Designing a nanobody against an Acinetobacter DUF1311 protein

A phenylalanine ends the chain of the target, a DUF1311 domain-containing protein from Acinetobacter. It sits on a short tail beside a helical surface of mixed hydrophobic and polar residues, and together they form the site for a nanobody binder.

Target: MRQKVIYSATLLVSSLLMSNTHAASFSCKAAKLKAEQKICYTLVLNDADVRLATTYQIVLHALPMGGRDAEKDQQFKWLKQRNACGSNTQCIQRAYQQRQQQLDLLLQERVLSHGPF

Starting nanobody: QVQLQESGGGLVQAGGSLRLSCAASRSLDGMVFLNWYRQPPGMQRELVATIIFEDLLLYADSVKGRFTISRDRARNTVYLQMNSLKPEDTGVYYCNAKSFNMRSGTFTGYWGQGTQVTVSS

Structure prediction before any mutation:
Amino acid sequence: MRQKVIYSATLLVSSLLMSNTHAASFSCKAAKLKAEQKICYTLVLNDADVRLATTYQIVLHALPMGGRDAEKDQQFKWLKQRNACGSNTQCIQRAYQQRQQQLDLLLQERVLSHGPF
Amino acid sequence: QVQLQESGGGLVQAGGSLRLSCAASRSLDGMVFLNWYRQPPGMQRELVATIIFEDLLLYADSVKGRFTISRDRARNTVYLQMNSLKPEDTGVYYCNAKSFNMRSGTFTGYWGQGTQVTVSS
């Protein structure tokens, strides 16, 4: 009976210690915004950030100069919307899903018209 | 370093099917692109099919509905199932994998040596 309680407390502590090191688009050690902190501690959000950041950088390489500037503006606006979610996990997750879909369409268009890079 | 080796090519009659395999010397996890290219006789190499981020599948218009790209992660193998083959599908088929380095902004690509596919009329 007491071993199960101790075991459960240990697992919770271990989970918290493992969640703070990986985001592709920003440093979790320097994260000050509530949304950034939530992304760092939530594995599914951290994974979404890694994929989105990678897709975004590939899209920038595939676009001409004017298209790159427009995408940088879109990314900046999207970051403000994501950060406005605060610590709300579903809000952040929907933001990543919607932006990822937009970036995926651009990537597919460029791959189809120009081949993989 | 990743080494890629294609197999499964050969001579087939129009309307027939072939399955190409691309065996990798190590895991392809983390590759952004897994590709099949072909080079028809006297022509430039062209993209046939691609897997992007392990879940986005794209095909050249000339092969849509006839070709299917897939992978077996456990076997480190990429496949190209080719159905309803036409003489125009004749060429050397190449497997290609590309990773992307976020810090340098560069791709690193790996190519197989190719496997011949010949479709007779």
């Amino acid at each position: 009976m007491r071993q199960k309680v101790i075991y459960s407390a240990t697992l919770l502590v271990s989970s918290l210690l493992m969640s703070n090191t990986h985001a592709a688009s920003f440093s979790c050690k320097a994260a000050k915004l509530k949304a950034e902190q939530k992304i760092c501690y939530t594995l599914v959000l951290n994974d979404a950030d890694v994929r989105l950041a990678t897709t975004y950088q590939i899209v920038l390489h595939a676009l001409p100069m004017g298209g790159r500037d427009a995408e940088k503006d879109q990314q900046f606006k999207w970051l403000k919307q994501r950060n406005a979610c605060g610590s709300n996990t579903q809000c952040i997750q929907r933001a990543y899903q919607q932006r990822q879909q937009q970036l995926d369409l651009l990537l597919q268009e460029r791959v189809l018209s120009h081949g993989p890079f | 370093q990743v080494q890629l080796q294609e197999s499964g090519g050969g001579l087939v009659q129009a309307g027939g099917s072939l399955r190409l395999s691309c065996a990798a010397s190590r895991s392809l996890d983390g590759m952004v692109f897994l590709n099949w290219y072909r080079q028809p006789p006297g022509m430039q190499r062209e993209l046939v099919a691609t897997i992007i981020f392990e879940d986005l599948l794209l095909y050249a218009d000339s092969v849509k509905g006839r070709f299917t790209i897939s992978r077996d992660r456990a076997r480190n193998t990429v496949y190209l199932q080719m159905n309803s083959l036409k003489p125009e599908d004749t060429g050397v088929y190449y497997c290609n994998a590309k990773s992307f380095n976020m810090r340098s902004g560069t791709f690193t690509g790996y190519w197989g040596q190719g496997t011949q596919v010949t479709v007779s009329s």

All structures and outcomes here come from computation, and none has been checked by experiment. Residues are numbered sequentially along each chain, not by an antibody scheme. Every substitution is in the binder, and each variant is built on and compared with the incumbent, the best design so far.

In CDR2, Asp55 forms a salt bridge with target Arg51. What does changing aspartate 55 to methionine do?

Prediction: The substitution is expected to hurt badly, and no reliable binding pose emerges. Methionine is uncharged, so the arginine probably loses an important partner.

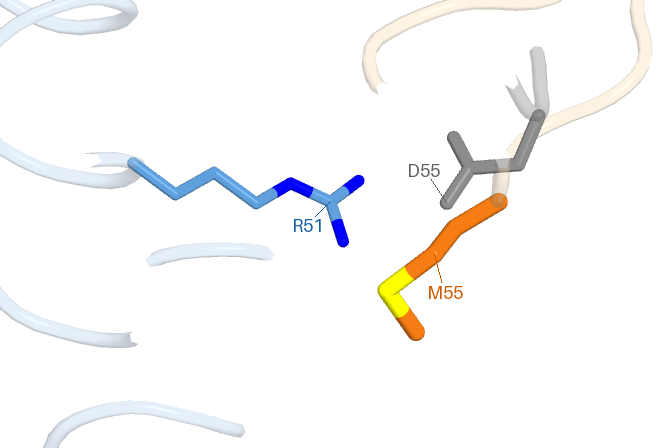
Aspartate 55 to methionine beside target Arg51, with the old side chain gray, the new one orange and target residues blue. Here and below, any dashes link polar atoms that lie close in one sampled model; the description keeps to bonds found in a majority of the models.

Leu58 in CDR2 rests on target Gln108, Val111 and Leu112, while Phe107 in CDR3 touches target Ile58 and Phe117. How does leucine 58 to tyrosine fare together with phenylalanine 107 to arginine?

Prediction: The pair is predicted to be very harmful, leaving the docking uncertain. A bulky ring and a charge both land on largely hydrophobic surfaces, and either could be responsible.

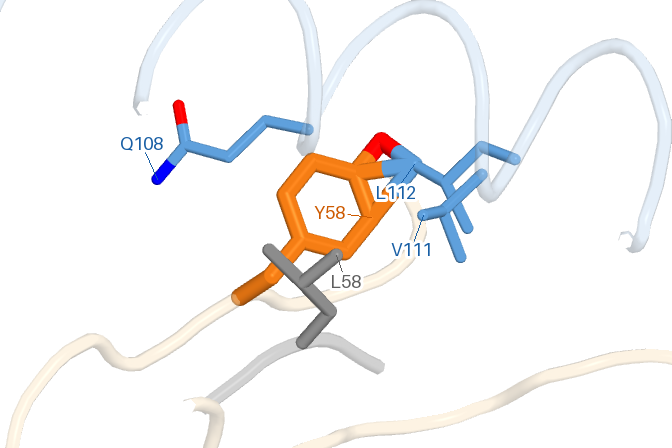
Leucine 58 to tyrosine, with target Gln108, Val111 and Leu112.

The ring of Phe53 in CDR2 lies against target Arg51, Thr54 and Thr55. What follows from phenylalanine 53 to aspartate?

Prediction: Affinity is expected to fall sharply, and the binder cannot be placed with confidence. A possible charge pair with Arg51 seems a poor substitute for a broad packing surface.

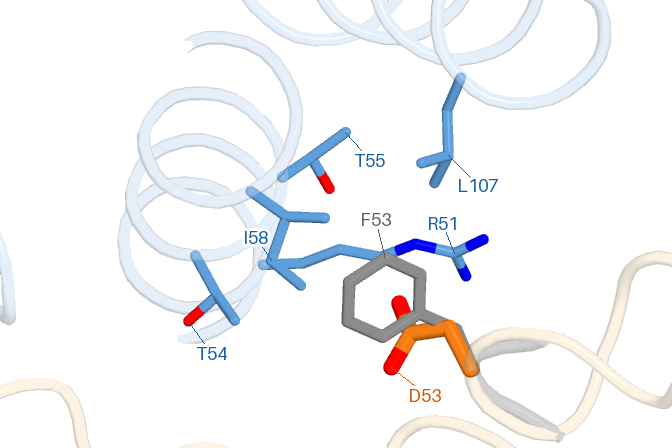
Phenylalanine 53 to aspartate, overlaid on the earlier pose, near target Arg51, Thr54 and Thr55.

What about leucine 58 to proline, at the contact with target Gln108, Val111 and Leu112?

Prediction: This is expected to hurt severely, with no dependable pose. Proline has less reach and lacks a backbone NH, so it may both weaken packing and distort the strand.

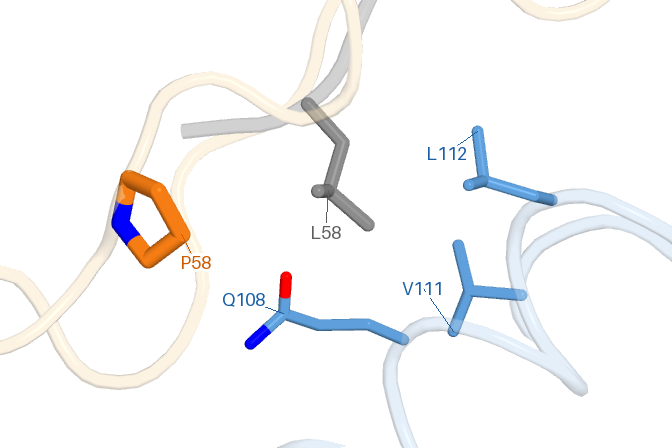
Leucine 58 to proline, overlaid on the earlier pose, with target Gln108, Val111 and Leu112.

Binder Phe107 meets target Ile58 and Phe117. What is the effect of phenylalanine 107 to tryptophan?

Prediction: The substitution is predicted to be very harmful, and the complex is no longer confidently modelled. The larger double ring may not fit the space.

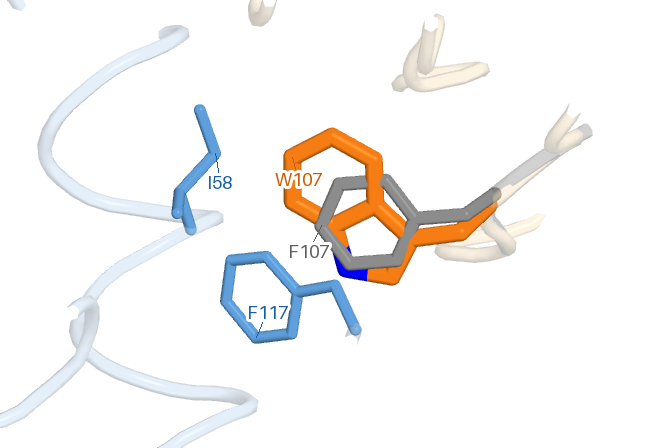
Phenylalanine 107 to tryptophan, with target Ile58 and Phe117.

Gly105 in CDR3 hydrogen-bonds to target His61 through its backbone. How does glycine 105 to aspartate compare?

Prediction: It is expected to enhance affinity, and the variant becomes the incumbent. Asp105 hydrogen-bonds to target Gln57 and His61 and packs against the histidine. Binder Met102 also gains a backbone hydrogen bond to Gln57, and binder Phe107 now reaches His61. A short acceptor side chain appears to organize this polar patch.

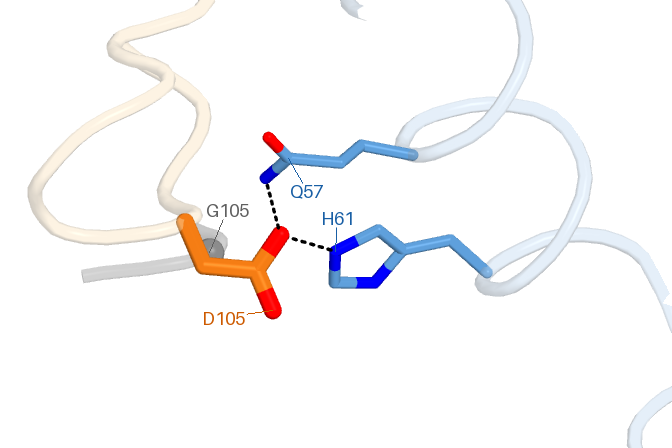
Glycine 105 to aspartate, with target Gln57 and His61.

Binder Phe107 now touches target Ile58, His61 and Phe117. What happens with phenylalanine 107 to tyrosine?

Prediction: A large loss of affinity is expected. The tyrosine keeps Ile58 and Phe117 but loses His61, and binder Phe33 parts from target Val111. The site probably has little room for an added hydroxyl.

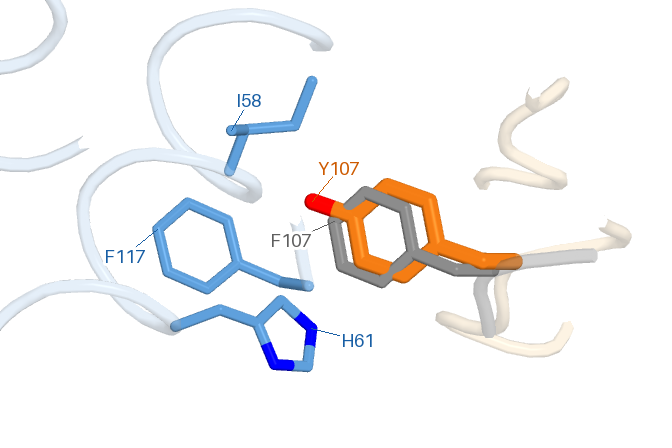
Phenylalanine 107 to tyrosine, with target Ile58, His61 and Phe117.

Binder Phe53 covers target Arg51, Thr54 and Thr55. How does phenylalanine 53 to threonine perform?

Prediction: It is expected to hurt greatly, and no trustworthy pose results. Since small residues fare poorly here whether charged or neutral, the missing ring is the likely cause.

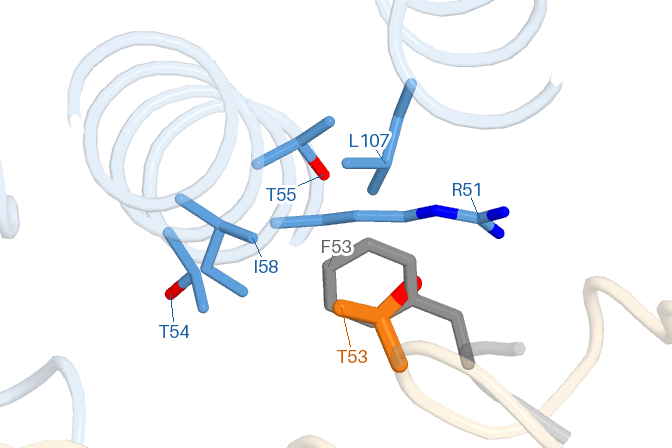
Phenylalanine 53 to threonine, with target Arg51, Thr54 and Thr55.

Val32 in CDR1 sits against target Ile58. What comes of valine 32 to tryptophan?

Prediction: The change is predicted to be very harmful, with the binder's position left in doubt. So large a side chain probably crowds the target helix.

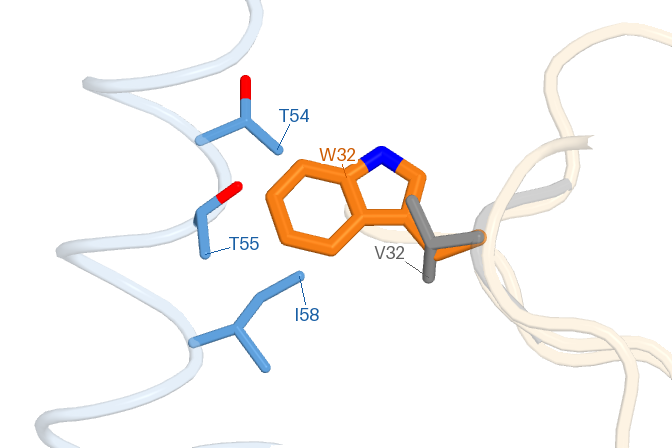
Valine 32 to tryptophan, overlaid on the earlier pose, with target Thr54, Thr55 and Ile58.

In CDR2, Ile52 contacts target Leu107 and Val111, and Leu58 contacts target Gln108, Val111 and Leu112. What do isoleucine 52 to phenylalanine and leucine 58 to isoleucine do together?

Prediction: The pair is predicted to be helpful, and both substitutions carry forward. Phe52 gives up Val111 but spans target Thr55, Ile58 and Leu107, while the new isoleucine keeps the leucine's partners. Binder Phe53 loses Thr55; binder Leu56 and Asp105 gain packing on Gln108 and Gln57, respectively. The ring may fill the space between the helices better, although neither substitution is tried alone.

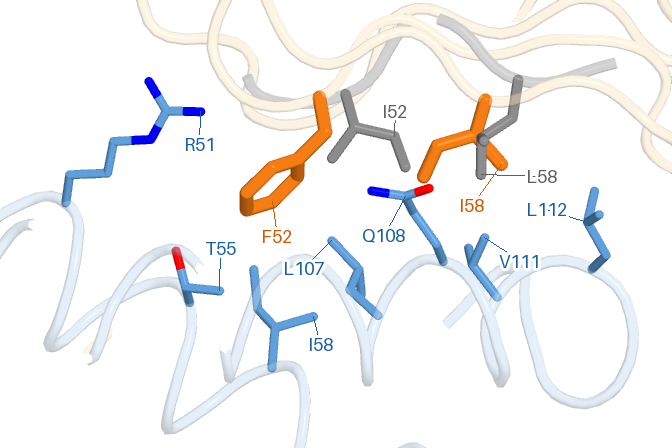
Isoleucine 52 to phenylalanine and leucine 58 to isoleucine, with target Thr55, Ile58, Leu107, Gln108, Val111 and Leu112.

Binder Phe107 still lies against target Ile58, His61 and Phe117. Where does phenylalanine 107 to valine lead?

Prediction: It is expected to reduce affinity. Valine reaches only Phe117, and binder Val32 shifts from target Ile58 to Thr54. With larger and more polar replacements also unfavorable, phenylalanine seems closely matched to this space.

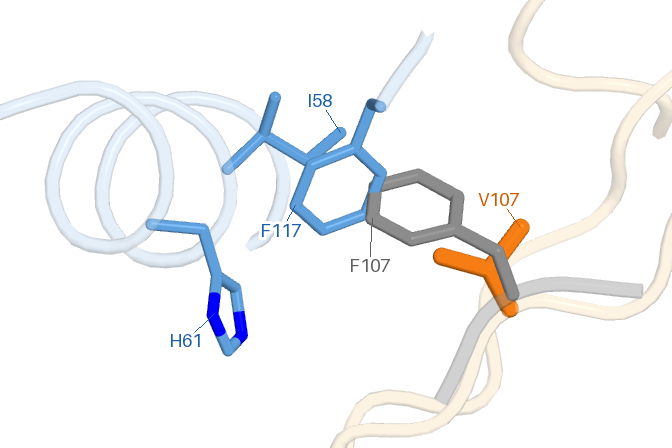
Phenylalanine 107 to valine, with target Ile58, His61 and Phe117.

Binder Asp105 packs against and hydrogen-bonds to target Gln57 and His61. What does aspartate 105 to glutamate do?

Prediction: The substitution is predicted to be harmful. Glutamate only grazes those residues, and the backbone bond from binder Met102 to Gln57 disappears. The charge is unchanged, so the extra length probably misplaces the carboxylate.

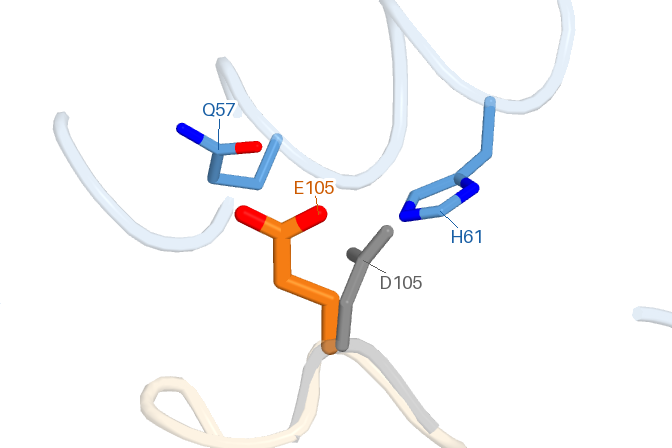
Aspartate 105 to glutamate, with target Gln57 and His61.

Leu56 in CDR2 leans on target Asp104 and Gln108. How does leucine 56 to tyrosine fare?

Prediction: It is expected to hurt. Tyrosine keeps Asp104 and hydrogen-bonds to Gln108, and the framework gains contact with target Pro116, but binder Phe52 comes off target Ile58. The new bond may come at the cost of packing nearby.

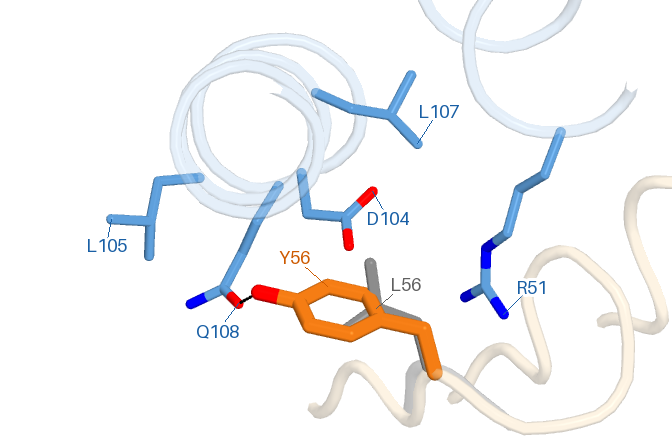
Leucine 56 to tyrosine, with target Asp104 and Gln108.

Tyr59 in CDR2 just brushes target Leu112, and Phe100 in CDR3 packs against target Gln57 and Ile58. What results from tyrosine 59 to arginine with phenylalanine 100 to tyrosine?

Prediction: Together they are expected to reduce affinity. Arg59 remains peripheral, Tyr100 loses target Ile58, and the hydrogen bonds from binder Met102 and Asp105 to Gln57 vanish. These losses point toward position 100, but the two effects cannot be separated.

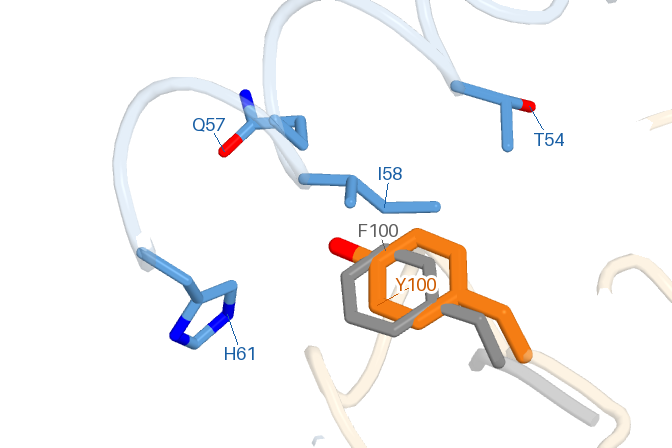
Phenylalanine 100 to tyrosine, with target Gln57, Ile58 and His61.

What about leucine 56 to tryptophan, where the leucine meets target Asp104 and Gln108?

Prediction: This is predicted to be very harmful. Tryptophan keeps Asp104 but loses Gln108, and binder Ile58 separates from target Val111. The bulk may shift CDR2, though the contact changes are modest for so large an effect.

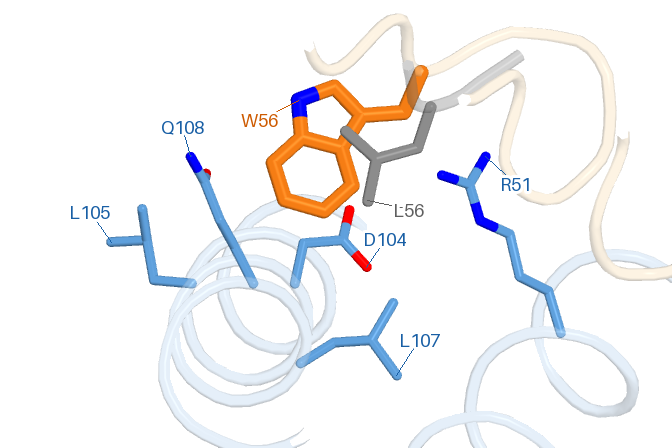
Leucine 56 to tryptophan, with target Asp104 and Gln108.

At the same contact with target Asp104 and Gln108, how does leucine 56 to isoleucine compare?

Prediction: Affinity is expected to drop. Isoleucine keeps both partners, yet binder Phe52 loses target Ile58 and binder Asp105 no longer packs on Gln57. The local contacts do not explain this; leucine's particular shape may matter as well as its size.

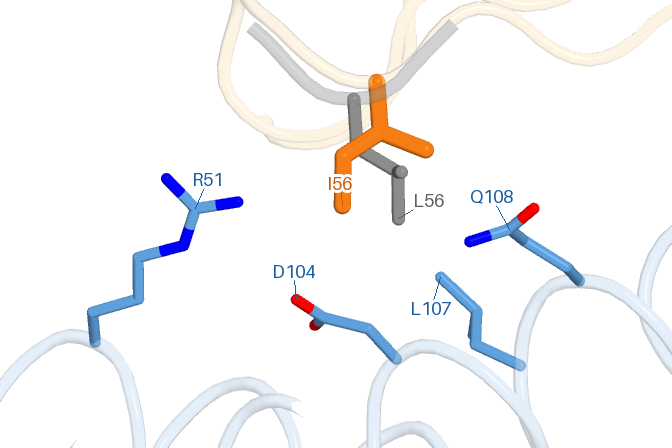
Leucine 56 to isoleucine, with target Asp104 and Gln108.

Binder Phe100 rests on target Gln57 and Ile58. What is the effect of phenylalanine 100 to tryptophan?

Prediction: It is expected to hurt. Tryptophan adds target Thr54 and His61 and a hydrogen bond to Gln57, but binder Val32 and Phe52 both lose target Ile58, and binder Ile58 loses Val111. The larger ring seems to gain its contacts at its neighbors' expense.

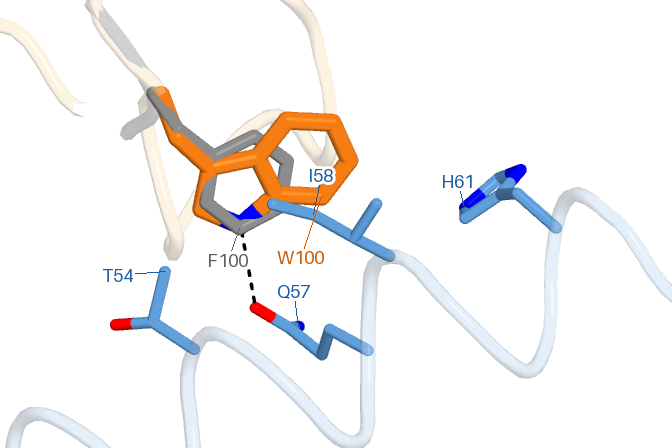
Phenylalanine 100 to tryptophan, the old binder overlaid on the new pose, with target Thr54, Gln57, Ile58 and His61.

Binder Ile58 lies on target Gln108, Val111 and Leu112. What follows from isoleucine 58 to proline?

Prediction: A steep fall in affinity is expected. Proline retains only Gln108, binder Phe33 moves from Val111 to Leu112, and binder Val32 and Phe52 leave target Ile58. As with the earlier proline, short reach and a constrained backbone are plausible causes.

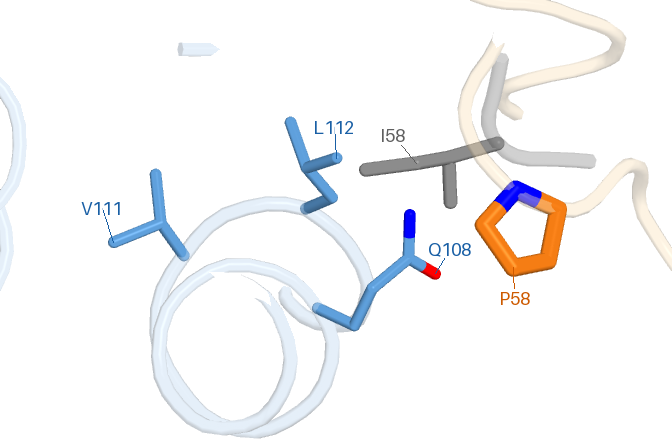
Isoleucine 58 to proline, with target Gln108, Val111 and Leu112.

Lys98 in CDR3, which hydrogen-bonds to the backbone of target Phe117 in the starting design, packs against target Pro116 in the incumbent. What does lysine 98 to glutamine do?

Prediction: The substitution is expected to help and is kept. Glutamine stays on Pro116, joined by framework Trp111, and binder Met102 reaches target Ala24, while binder Asp105 loses its packing on Gln57. A shorter, neutral residue may suit the nonpolar proline, but similar gains appear in poorer variants, so the contacts do not settle the reason.

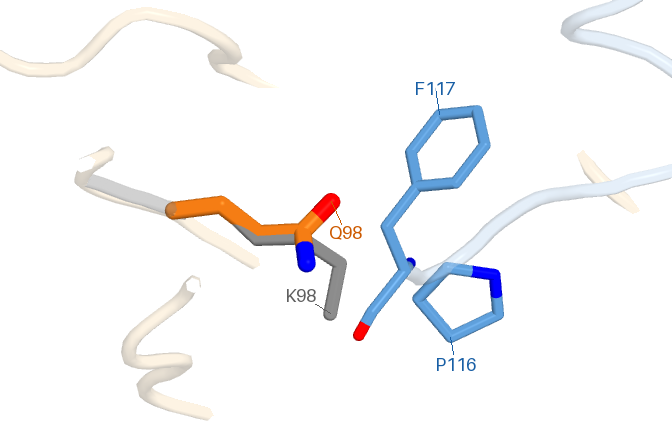
Lysine 98 to glutamine, the old binder overlaid on the new pose, with target Pro116 and Phe117.

The best design overall combines glycine 105 to aspartate, isoleucine 52 to phenylalanine, leucine 58 to isoleucine and lysine 98 to glutamine. It is predicted to be far better than the start, with a confidently modelled interface.

Final nanobody: QVQLQESGGGLVQAGGSLRLSCAASRSLDGMVFLNWYRQPPGMQRELVATIFFEDLLIYADSVKGRFTISRDRARNTVYLQMNSLKPEDTGVYYCNAQSFNMRSDTFTGYWGQGTQVTVSS

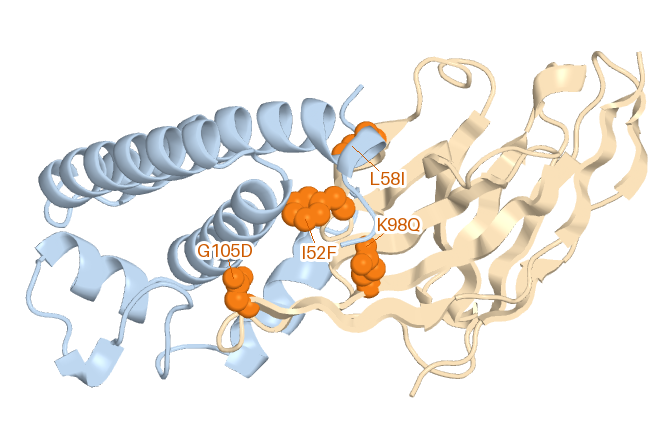
The final complex, with the target pale blue, the binder pale orange and side chains that differ from the start as orange spheres.

The predictions favor closely fitted hydrophobic cover of target Ile58, Leu107, Val111, Leu112 and Phe117. On the binder, that means phenylalanines at 33, 52, 100 and 107, a small residue such as valine at 32, and a branched aliphatic residue at 58. They also favor phenylalanine at 53, against target Arg51 and Thr54, and leucine at 56, against target Asp104 and Gln108.

The favored polar contacts are aspartate at binder position 55, paired with target Arg51, and aspartate at 105, bonded to target Gln57 and His61. Beside target Pro116, neutral glutamine at 98 is preferred to lysine.

The changes to avoid, according to the predictions, are tryptophan at binder positions 32, 56, 100 or 107, tyrosine at 56 or 107, proline at 58, small residues at 53 or 107, and loss of the charge at 55. Even glutamate at 105 and isoleucine at 56 are disfavored, and a new contact seems of little value when it loosens the packing around target Ile58 and Val111.